# Reading the interface between a minibinder and a probable zinc-binding protein

The target is a probable zinc-binding domain-containing protein from Gammaproteobacteria, possibly just one domain of it. Its site spans helices and loops, mixing aromatic side chains with charged ones.

Target sequence: MKNYVPHPRYGSQPITSGHVYSKDEIESAHWRYASLKYFPETAIPAEAEKQNYAEYSRKLYVDIEESCKGCQREFIFFALEQKYWFEELKFWVDSHCIKCINCRKRDFEIKQMQVKYSNLVSKMDRTAEETQIVKAIGQELFELGYIKNINKLNKIS

Starting binder, 89 residues: GEYSPEELREMFRDPDDDQEAFRPAFLRFTRYGRWLIEDLGLSEDAVIAEVEAAIDASPRRYSEYQRRSVIDRVRFDYKQFEAARRAAQ

A model of the two together, with the target as the first chain:
Amino acid sequence: MKNYVPHPRYGSQPITSGHVYSKDEIESAHWRYASLKYFPETAIPAEAEKQNYAEYSRKLYVDIEESCKGCQREFIFFALEQKYWFEELKFWVDSHCIKCINCRKRDFEIKQMQVKYSNLVSKMDRTAEETQIVKAIGQELFELGYIKNINKLNKIS
Amino acid sequence: GEYSPEELREMFRDPDDDQEAFRPAFLRFTRYGRWLIEDLGLSEDAVIAEVEAAIDASPRRYSEYQRRSVIDRVRFDYKQFEAARRAAQ
């Protein structure tokens, strides 16, 4: 068993679906599948009427093995995750997952720190607590390389 | 912790892979590819070369991932068109 990045909802191994589809059926279901490494026994039917597509819907979802662009570990883009993305969240159906859940969470948390820093650093009537928060976030953003000029941090009062 | 549906949508919107920003270009290039296949009847290699040339001629830069997505879709379209032609004989 490979050591995939765990997904907190779907686990760390392929999820057998109980459906049987041929290679031709899977690779006809979505144009990207023929160039990806996938687990045929995980394929599930899709509800195309719920999808956000222009020309081609996805007919099936299938667990896909990927290498994370952020950390280079192998992870699975799960069929059930695809169903949630494309049928509930309505992401454009030709979208693909290139980072594992951990790297996506980390990227999101850094973005939230940047937004919070930006809002607090410009606030006219910061409380003492808010000033301590913006200093802590600013220091972390500086250590991570998102703030290049330490003088900006030293001027926060 | 738990994230709202709006936060989950934002977590999946990656600047390097922003689906909304790429979608019009993806459709433009792949529709050009389909026109080359269906209307001009070019070989697969010729279609790929023309689509890659169109990407290279674009003023916007595209990532290797975006480029590969266009080409993979064009190859899929070619295969579907060839299969339909053979079935009609």
């Amino acid at each position: 068993m490979k050591n995939y990045v765990p997904h907190p909802r779907y686990g760390s191994q392929p999820i057998t679906s109980g459906h049987v589809y041929s290679k031709d059926e899977i690779e006809s279901a979505h144009w990207r599948y023929a160039s990806l490494k996938y687990f045929p026994e995980t394929a599930i039917p899709a509800e195309a009427e719920k999808q956000n597509y222009a020309e081609y819907s996805r007919k099936l979802y299938v667990d896909i093995e990927e290498s994370c662009k952020g950390c280079q570990r192998e992870f699975i883009f799960f069929a059930l995750e695809q169903k949630y993305w494309f049928e509930e969240l309505k992401f454009w159906v030709d979208s693909h997952c290139i980072k594992c859940i951990n790297c996506r969470k980390r990227d999101f948390e850094i973005k939230q720190m940047q937004v919070k820093y930006s809002n607090l650093v410009s606030k006219m009537d910061r409380t003492a607590e808010e000033t301590q928060i913006v200093k802590a976030i600013g220091q972390e953003l500086f250590e991570l390389g998102y703030i290049k000029n330490i003088n900006k941090l030293n001027k926060i009062s | 912790g738990e994230y709202s549906p709006e936060e989950l949508r934002e977590m999946f919107r990656d600047p390097d892979d922003d689906q909304e920003a790429f979608r019009p270009a993806f459709l433009r290039f792949t529709r050009y590819g389909r026109w080359l296949i269906e209307d001009l009847g070019l070989s697969e290699d010729a279609v790929i070369a023309e689509v890659e040339a169109a990407i290279d001629a674009s003023p916007r830069r595209y990532s290797e991932y975006q480029r590969r997505s266009v080409i993979d879709r064009v190859r899929f379209d070619y295969k579907q068109f060839e299969a339909a032609r053979r079935a009609a004989q």

All structures and binding effects here are computed estimates, untested by experiment. Each round mutates the template, the best design so far, and is compared with it. Mutations are always in the binder, mostly in helix 1 (which includes positions 7 to 34) and otherwise in helix 3 (which includes 65 to 77). The residues they contact are the target's.

## Around the target's tryptophans

What happens with R9G and D72F? Binder Arg9 lies against target Leu89 and Phe91, while Asp72 touches Trp31 and hydrogen-bonds to Ser35. The design ranks lower. Phe72 meets both partners but cannot make the hydrogen bond, and Gly9 hardly reaches its own, so either change could be responsible.

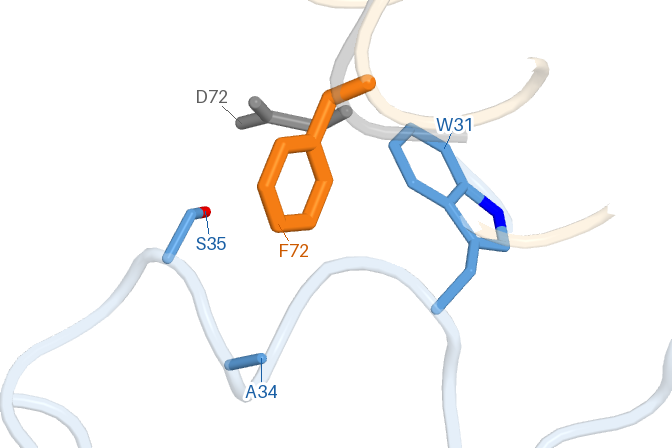
D72F beside target Trp31 and Ser35, with the old side chain gray, the new one orange and target residues blue. Each close-up shows one of several predicted models, with close polar atoms joined by dashes; some don't hold up in repeat predictions, and the text doesn't count them.

How about D14Q with R23Y? Binder Asp14 pairs with target Lys99 but sits near the like-charged Asp107; Arg23 touches Trp92 and hydrogen-bonds to Asn52. This is a poorer predicted binder. Gln14 finds the His96 backbone and Tyr23 stays against Trp92, but that apparently fails to repay the lost links to Lys99 and Asn52.

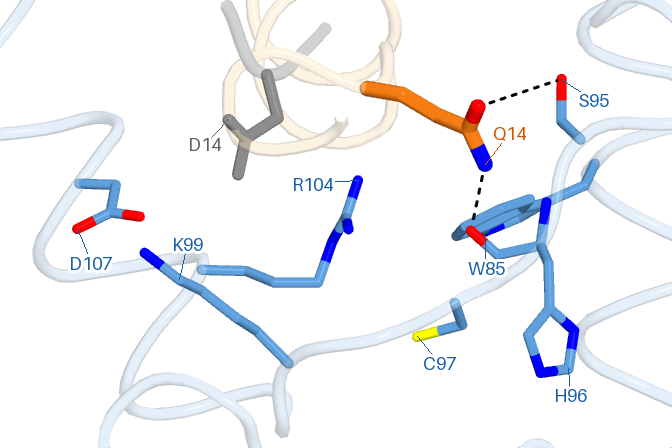
D14Q near target Ser95, His96, Lys99 and Asp107.

What if two phenylalanines change, through F12N and F26L? Binder Phe12 rests against target Trp85, Leu89 and Phe91, and Phe26 against Trp31 and Trp92. By the model, binding becomes less likely. Asn12 retains only Trp85 and Leu26 only Trp92, so thinner packing at either spot is a plausible cause.

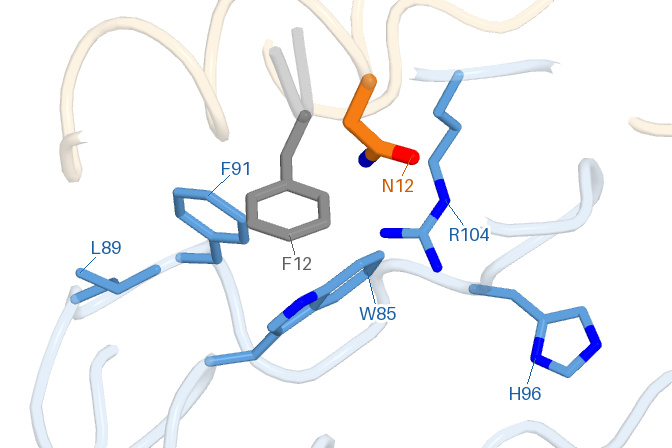
F12N among target Trp85, Leu89 and Phe91.

And R9Q with F26T? These replace the binder's arginine beside target Leu89 and Phe91, and its ring between Trp31 and Trp92. The design ranks far lower, and the binder shifts on the target. Gln9 only grazes Leu89, and Thr26, probably too short to span the tryptophans, has no lasting partner.

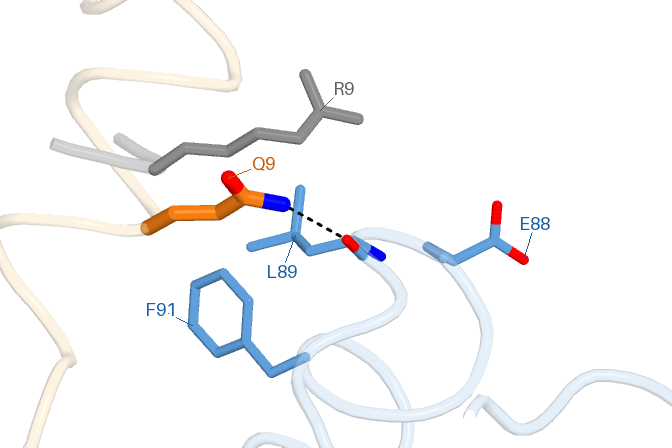
R9Q beside target Leu89 and Phe91.

## Along helix 1

What do P15A, D16N and R34K do together? Binder Pro15 has no lasting contact, Asp16 pairs with target Lys69, and Arg34 bonds to Glu55 and Tyr56. The result is a better predicted binder, and all three mutations enter the template. Ala15 touches Arg104 and makes a backbone hydrogen bond with Ile98, while Asn16 and Lys34 only brush the target. Alanine has the backbone NH that proline lacks and suits a helix, a likely explanation, though no mutation is isolated.

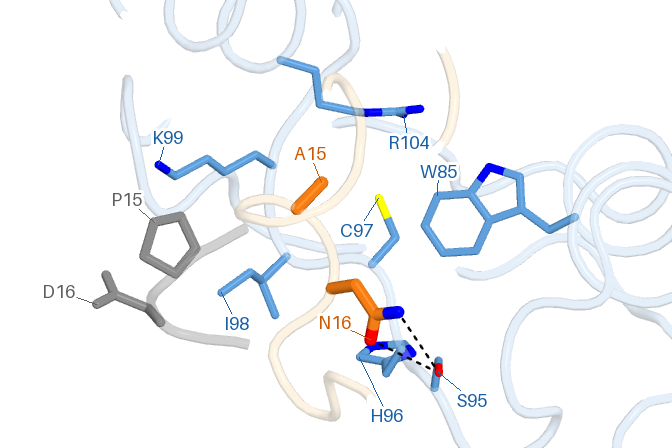
P15A and D16N near target Trp85, Ile98 and Arg104, with the old binder overlaid on the new pose.

Where do L8Y and D14S lead? Binder Leu8 touches target Tyr84, and Asp14 now pairs with Lys111. The rank is about the same, so the template stays. Tyr8 adds contact with target Arg9 and Ser14 hydrogen-bonds to Asp107, but the salt bridge and Ala15's backbone bond disappear. Gains and losses may cancel.

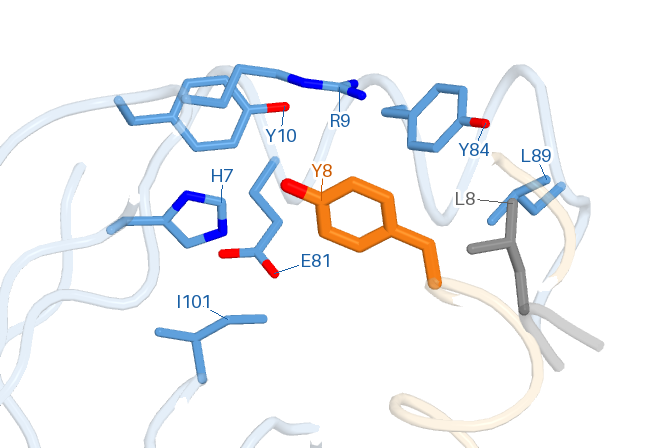
L8Y near target Arg9 and Tyr84.

What about E7N and K34Q? Binder Glu7 lies against target Phe108, and Lys34 skims Glu55 and Tyr56. This pair ranks lower. Asn7 still touches Phe108 and Gln34 gains a hydrogen bond to Glu55, so the contacts leave the drop unexplained.

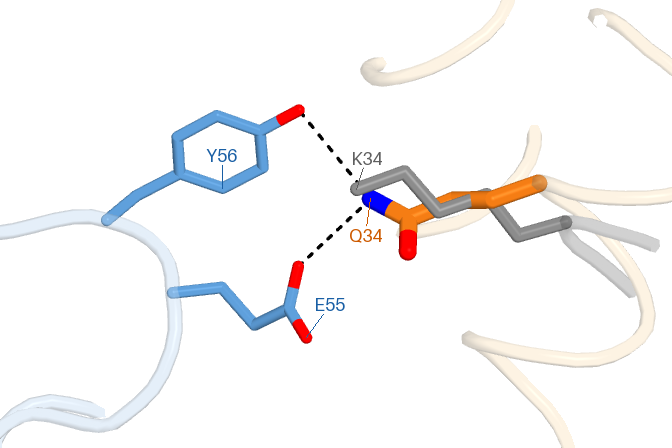
K34Q beside target Glu55 and Tyr56.

## The patches around target Trp85 and Trp31

How does F12N fare alongside R73L? Binder Phe12 now touches target Trp85, Phe91 and Arg104; Arg73 lies against Trp31 and Tyr56 and pairs with Glu55. The design ranks higher, and both mutations are kept. Asn12 hydrogen-bonds to Trp85 and Arg104 while touching Leu89 and Phe91, and Leu73 offers Trp31 a nonpolar surface. Either could help. F12N earlier ranked lower with F26L and a different template, so its value may depend on its company.

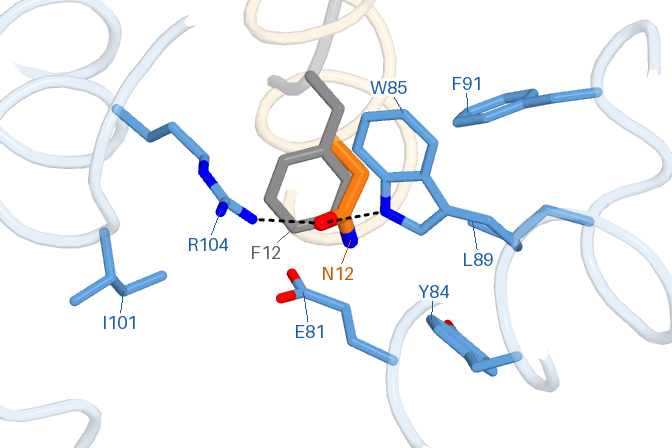
F12N among target Trp85, Leu89, Phe91 and Arg104.

What follows from two conservative mutations, F26Y and D77E? Binder Phe26 contacts target Trp31, Trp92 and Asp94, and Asp77 hydrogen-bonds to Tyr56. The model makes this design less likely to bind. Tyr26 adds a bond to Asp94, but Tyr56 loses its bonds to both position 77 and Lys34, which may matter more.

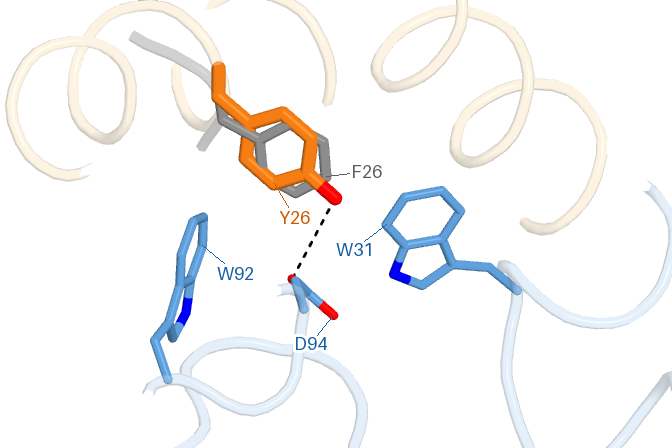
F26Y among target Trp31, Trp92 and Asp94.

Suppose F26Y comes with N12Q instead? Binder Phe26 has the same three partners, and Asn12 bonds to target Trp85 and Arg104. The outcome is a poorer predicted binder. Gln12 preserves those bonds and Tyr26 bonds to Trp31 and Asp94, though Lys34 again lets go of Tyr56. The shared tyrosine is a suspect, since burying a hydroxyl can cost more than its bonds return.

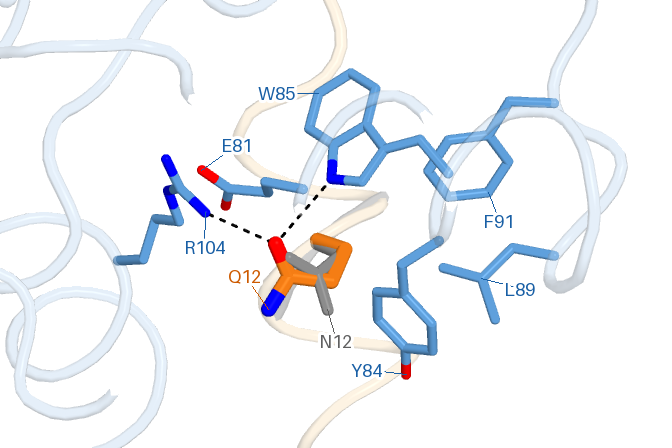
N12Q beside target Trp85, Phe91 and Arg104.

What comes of M11N, R23L and S69W? Binder Met11 lies against target Lys105 and Phe108, Arg23 meets Asn52 and Trp92, and Ser69 touches Trp31. The design ranks far lower, with the binder displaced. Asn11 trades Lys105 for Arg104, Leu23 loses its hold, and Trp69 meets Trp31 and Arg32. Binder Tyr3 also leaves Phe108 and Glu109. Lost anchors and added bulk may both contribute.

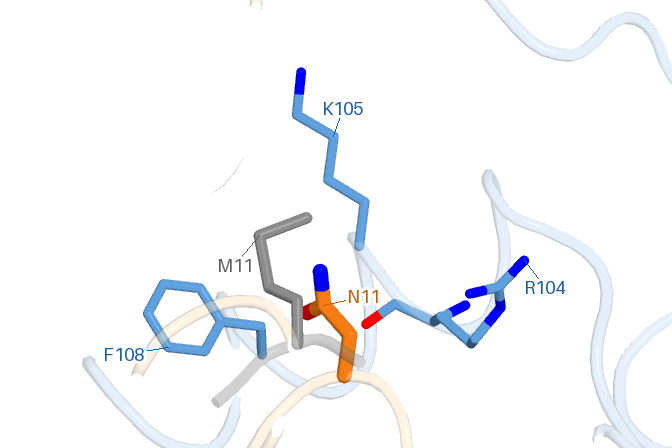
M11N near target Arg104, Lys105 and Phe108.

What if A15P and L73R restore two starting residues? Binder Ala15 touches target Trp85 and Arg104 and bonds to the Ile98 backbone; Leu73 touches Trp31. Binding is far less likely, by the model. Pro15 makes no lasting contact, while Arg73 reaches Trp31 and Tyr56 without its former salt bridge. Alanine, leucine or both therefore appear to matter.

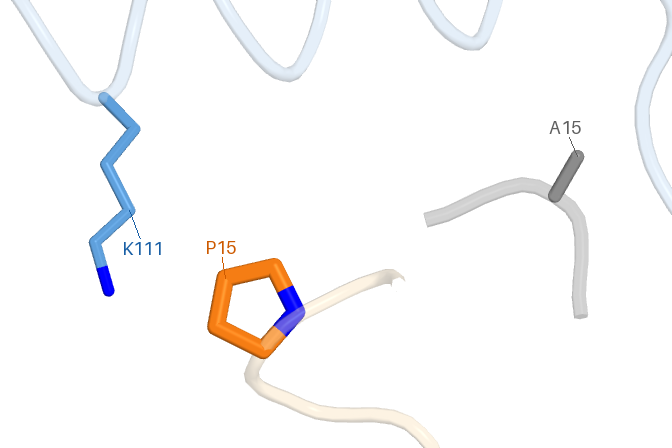
A15P with target Lys111, the old binder overlaid on the new pose.

How do A15K and L27I compare? Binder Ala15 sits by target Trp85, Ile98 and Arg104, and Leu27 touches Ala54. They give a poorer predicted binder. Lys15 has no lasting partner and Ile27 scarcely reaches Ala54. Lysine has a backbone NH too, so position 15 may also need a small side chain.

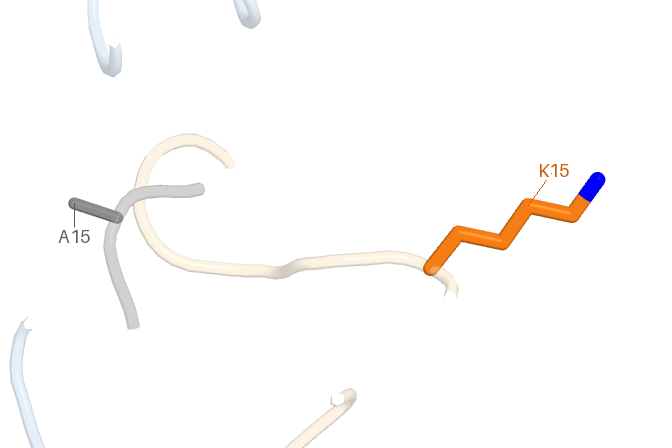
A15K with the old binder overlaid on the new pose and no target residue near enough to draw.

## Near target Phe108, Arg32 and His96

What is the effect of E7L and S69K? Binder Glu7 touches target Phe108, and Ser69 touches Trp31. The design ranks lower. Both contacts survive, but Lys69 brings a positive charge close to target Arg32, and repulsion is a likely cost.

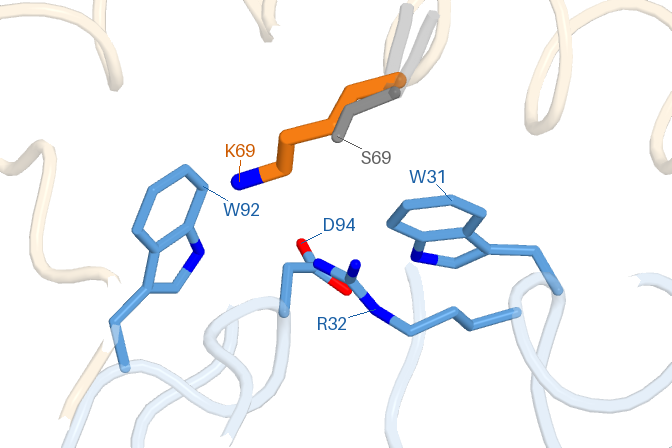
S69K beside target Trp31 and Arg32.

And E7M with K34L? These replace the binder's glutamate against target Phe108 and its lysine bonded to Tyr56. Predicted binding is essentially unchanged, and the template stays. Met7 moves to Lys105, and Leu34 has no lasting contact. The lysine's bond thus seems dispensable here, making its loss a weak explanation for earlier drops.

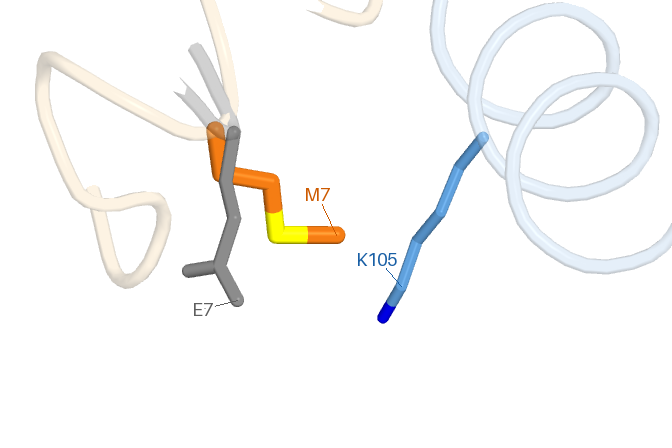
E7M near target Lys105, with the old binder overlaid on the new pose.

What do D17N, S69V and D72Y bring? Binder Asp17 pairs with target Arg32, touches Ser95 and bonds to the His96 backbone; Ser69 and Asp72 both touch Trp31. This design is far less likely to bind, by the model. Asn17 keeps a backbone bond but loses the salt bridge, while Val69 and Tyr72 remain against Trp31. The missing charge pair or extra bulk by the tryptophan could be responsible.

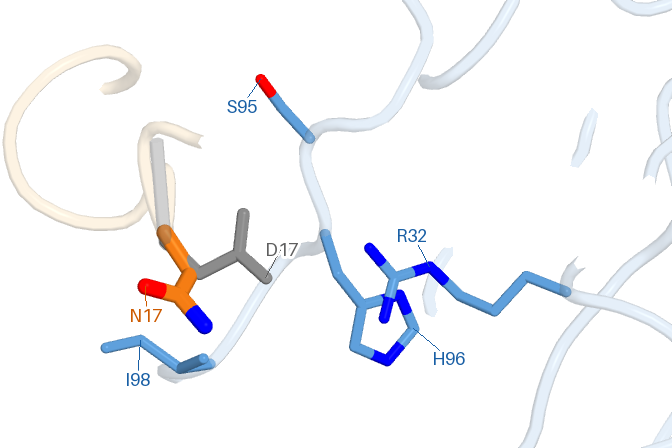
D17N near target Arg32, Ser95, His96 and Ile98.

What about Q19F and Y65F? Binder Gln19 has no lasting partner, and Tyr65 hydrogen-bonds to target Arg32. The design ranks higher and becomes the template. Phe19 lies against Asp94 and Ser95, Phe65 against Arg32, His96 and Ile98, and Asn16 gains a bond to the Trp92 backbone. Broader packing across this loop probably helps, though the two rings' contributions cannot be separated.

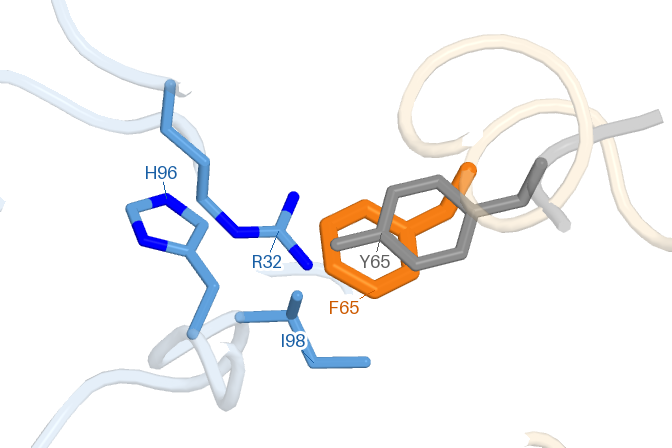
Y65F beside target Arg32, His96 and Ile98.

## What the target wants

That design is the best overall. It carries F12N, P15A, D16N, Q19F, R34K, Y65F and R73L and ranks far higher than the start, with a confidently predicted interface.

Final binder: GEYSPEELREMNRDANDDFEAFRPAFLRFTRYGKWLIEDLGLSEDAVIAEVEAAIDASPRRYSEFQRRSVIDLVRFDYKQFEAARRAAQ

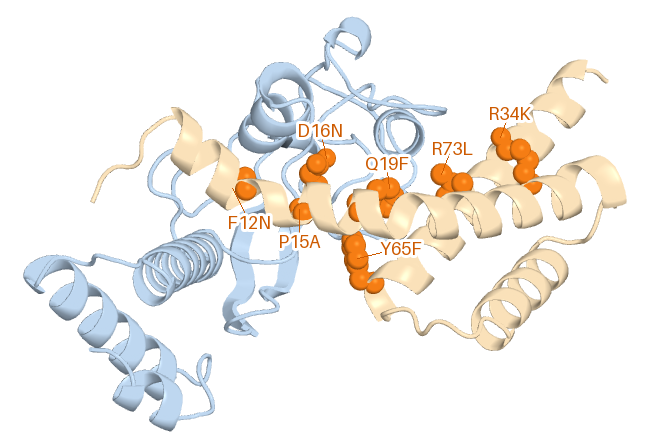
The final complex, with the target pale blue, the binder pale orange and side chains that differ from the start as orange spheres.

Because mutations always came in groups, preferences at single positions are inferences. The predictions favor surrounding target Trp31 with nonpolar binder residues Phe26, Leu73 and Phe76, alongside small, polar Ser69 and Asp72. They favor phenylalanines at binder positions 19 and 65 against the target loop from Asp94 to Ile98. Near target Trp85 and Phe91, they favor a small alanine at 15 and compact amides at 12 and 16.

The best design also retains binder Tyr3 and Met11 against target Phe108, long arginines at 9 and 23 against Leu89 and Trp92, and aspartates at 17 and 77, the latter bonded to Tyr56. Binder positions 8 and 34 look more tolerant.

The predictions argue against proline or lysine at binder position 15, a smaller residue or tyrosine at 26, bulk or positive charge at 69, and aromatic rings at 72. An added hydrogen bond alone is no assurance of a better predicted binder.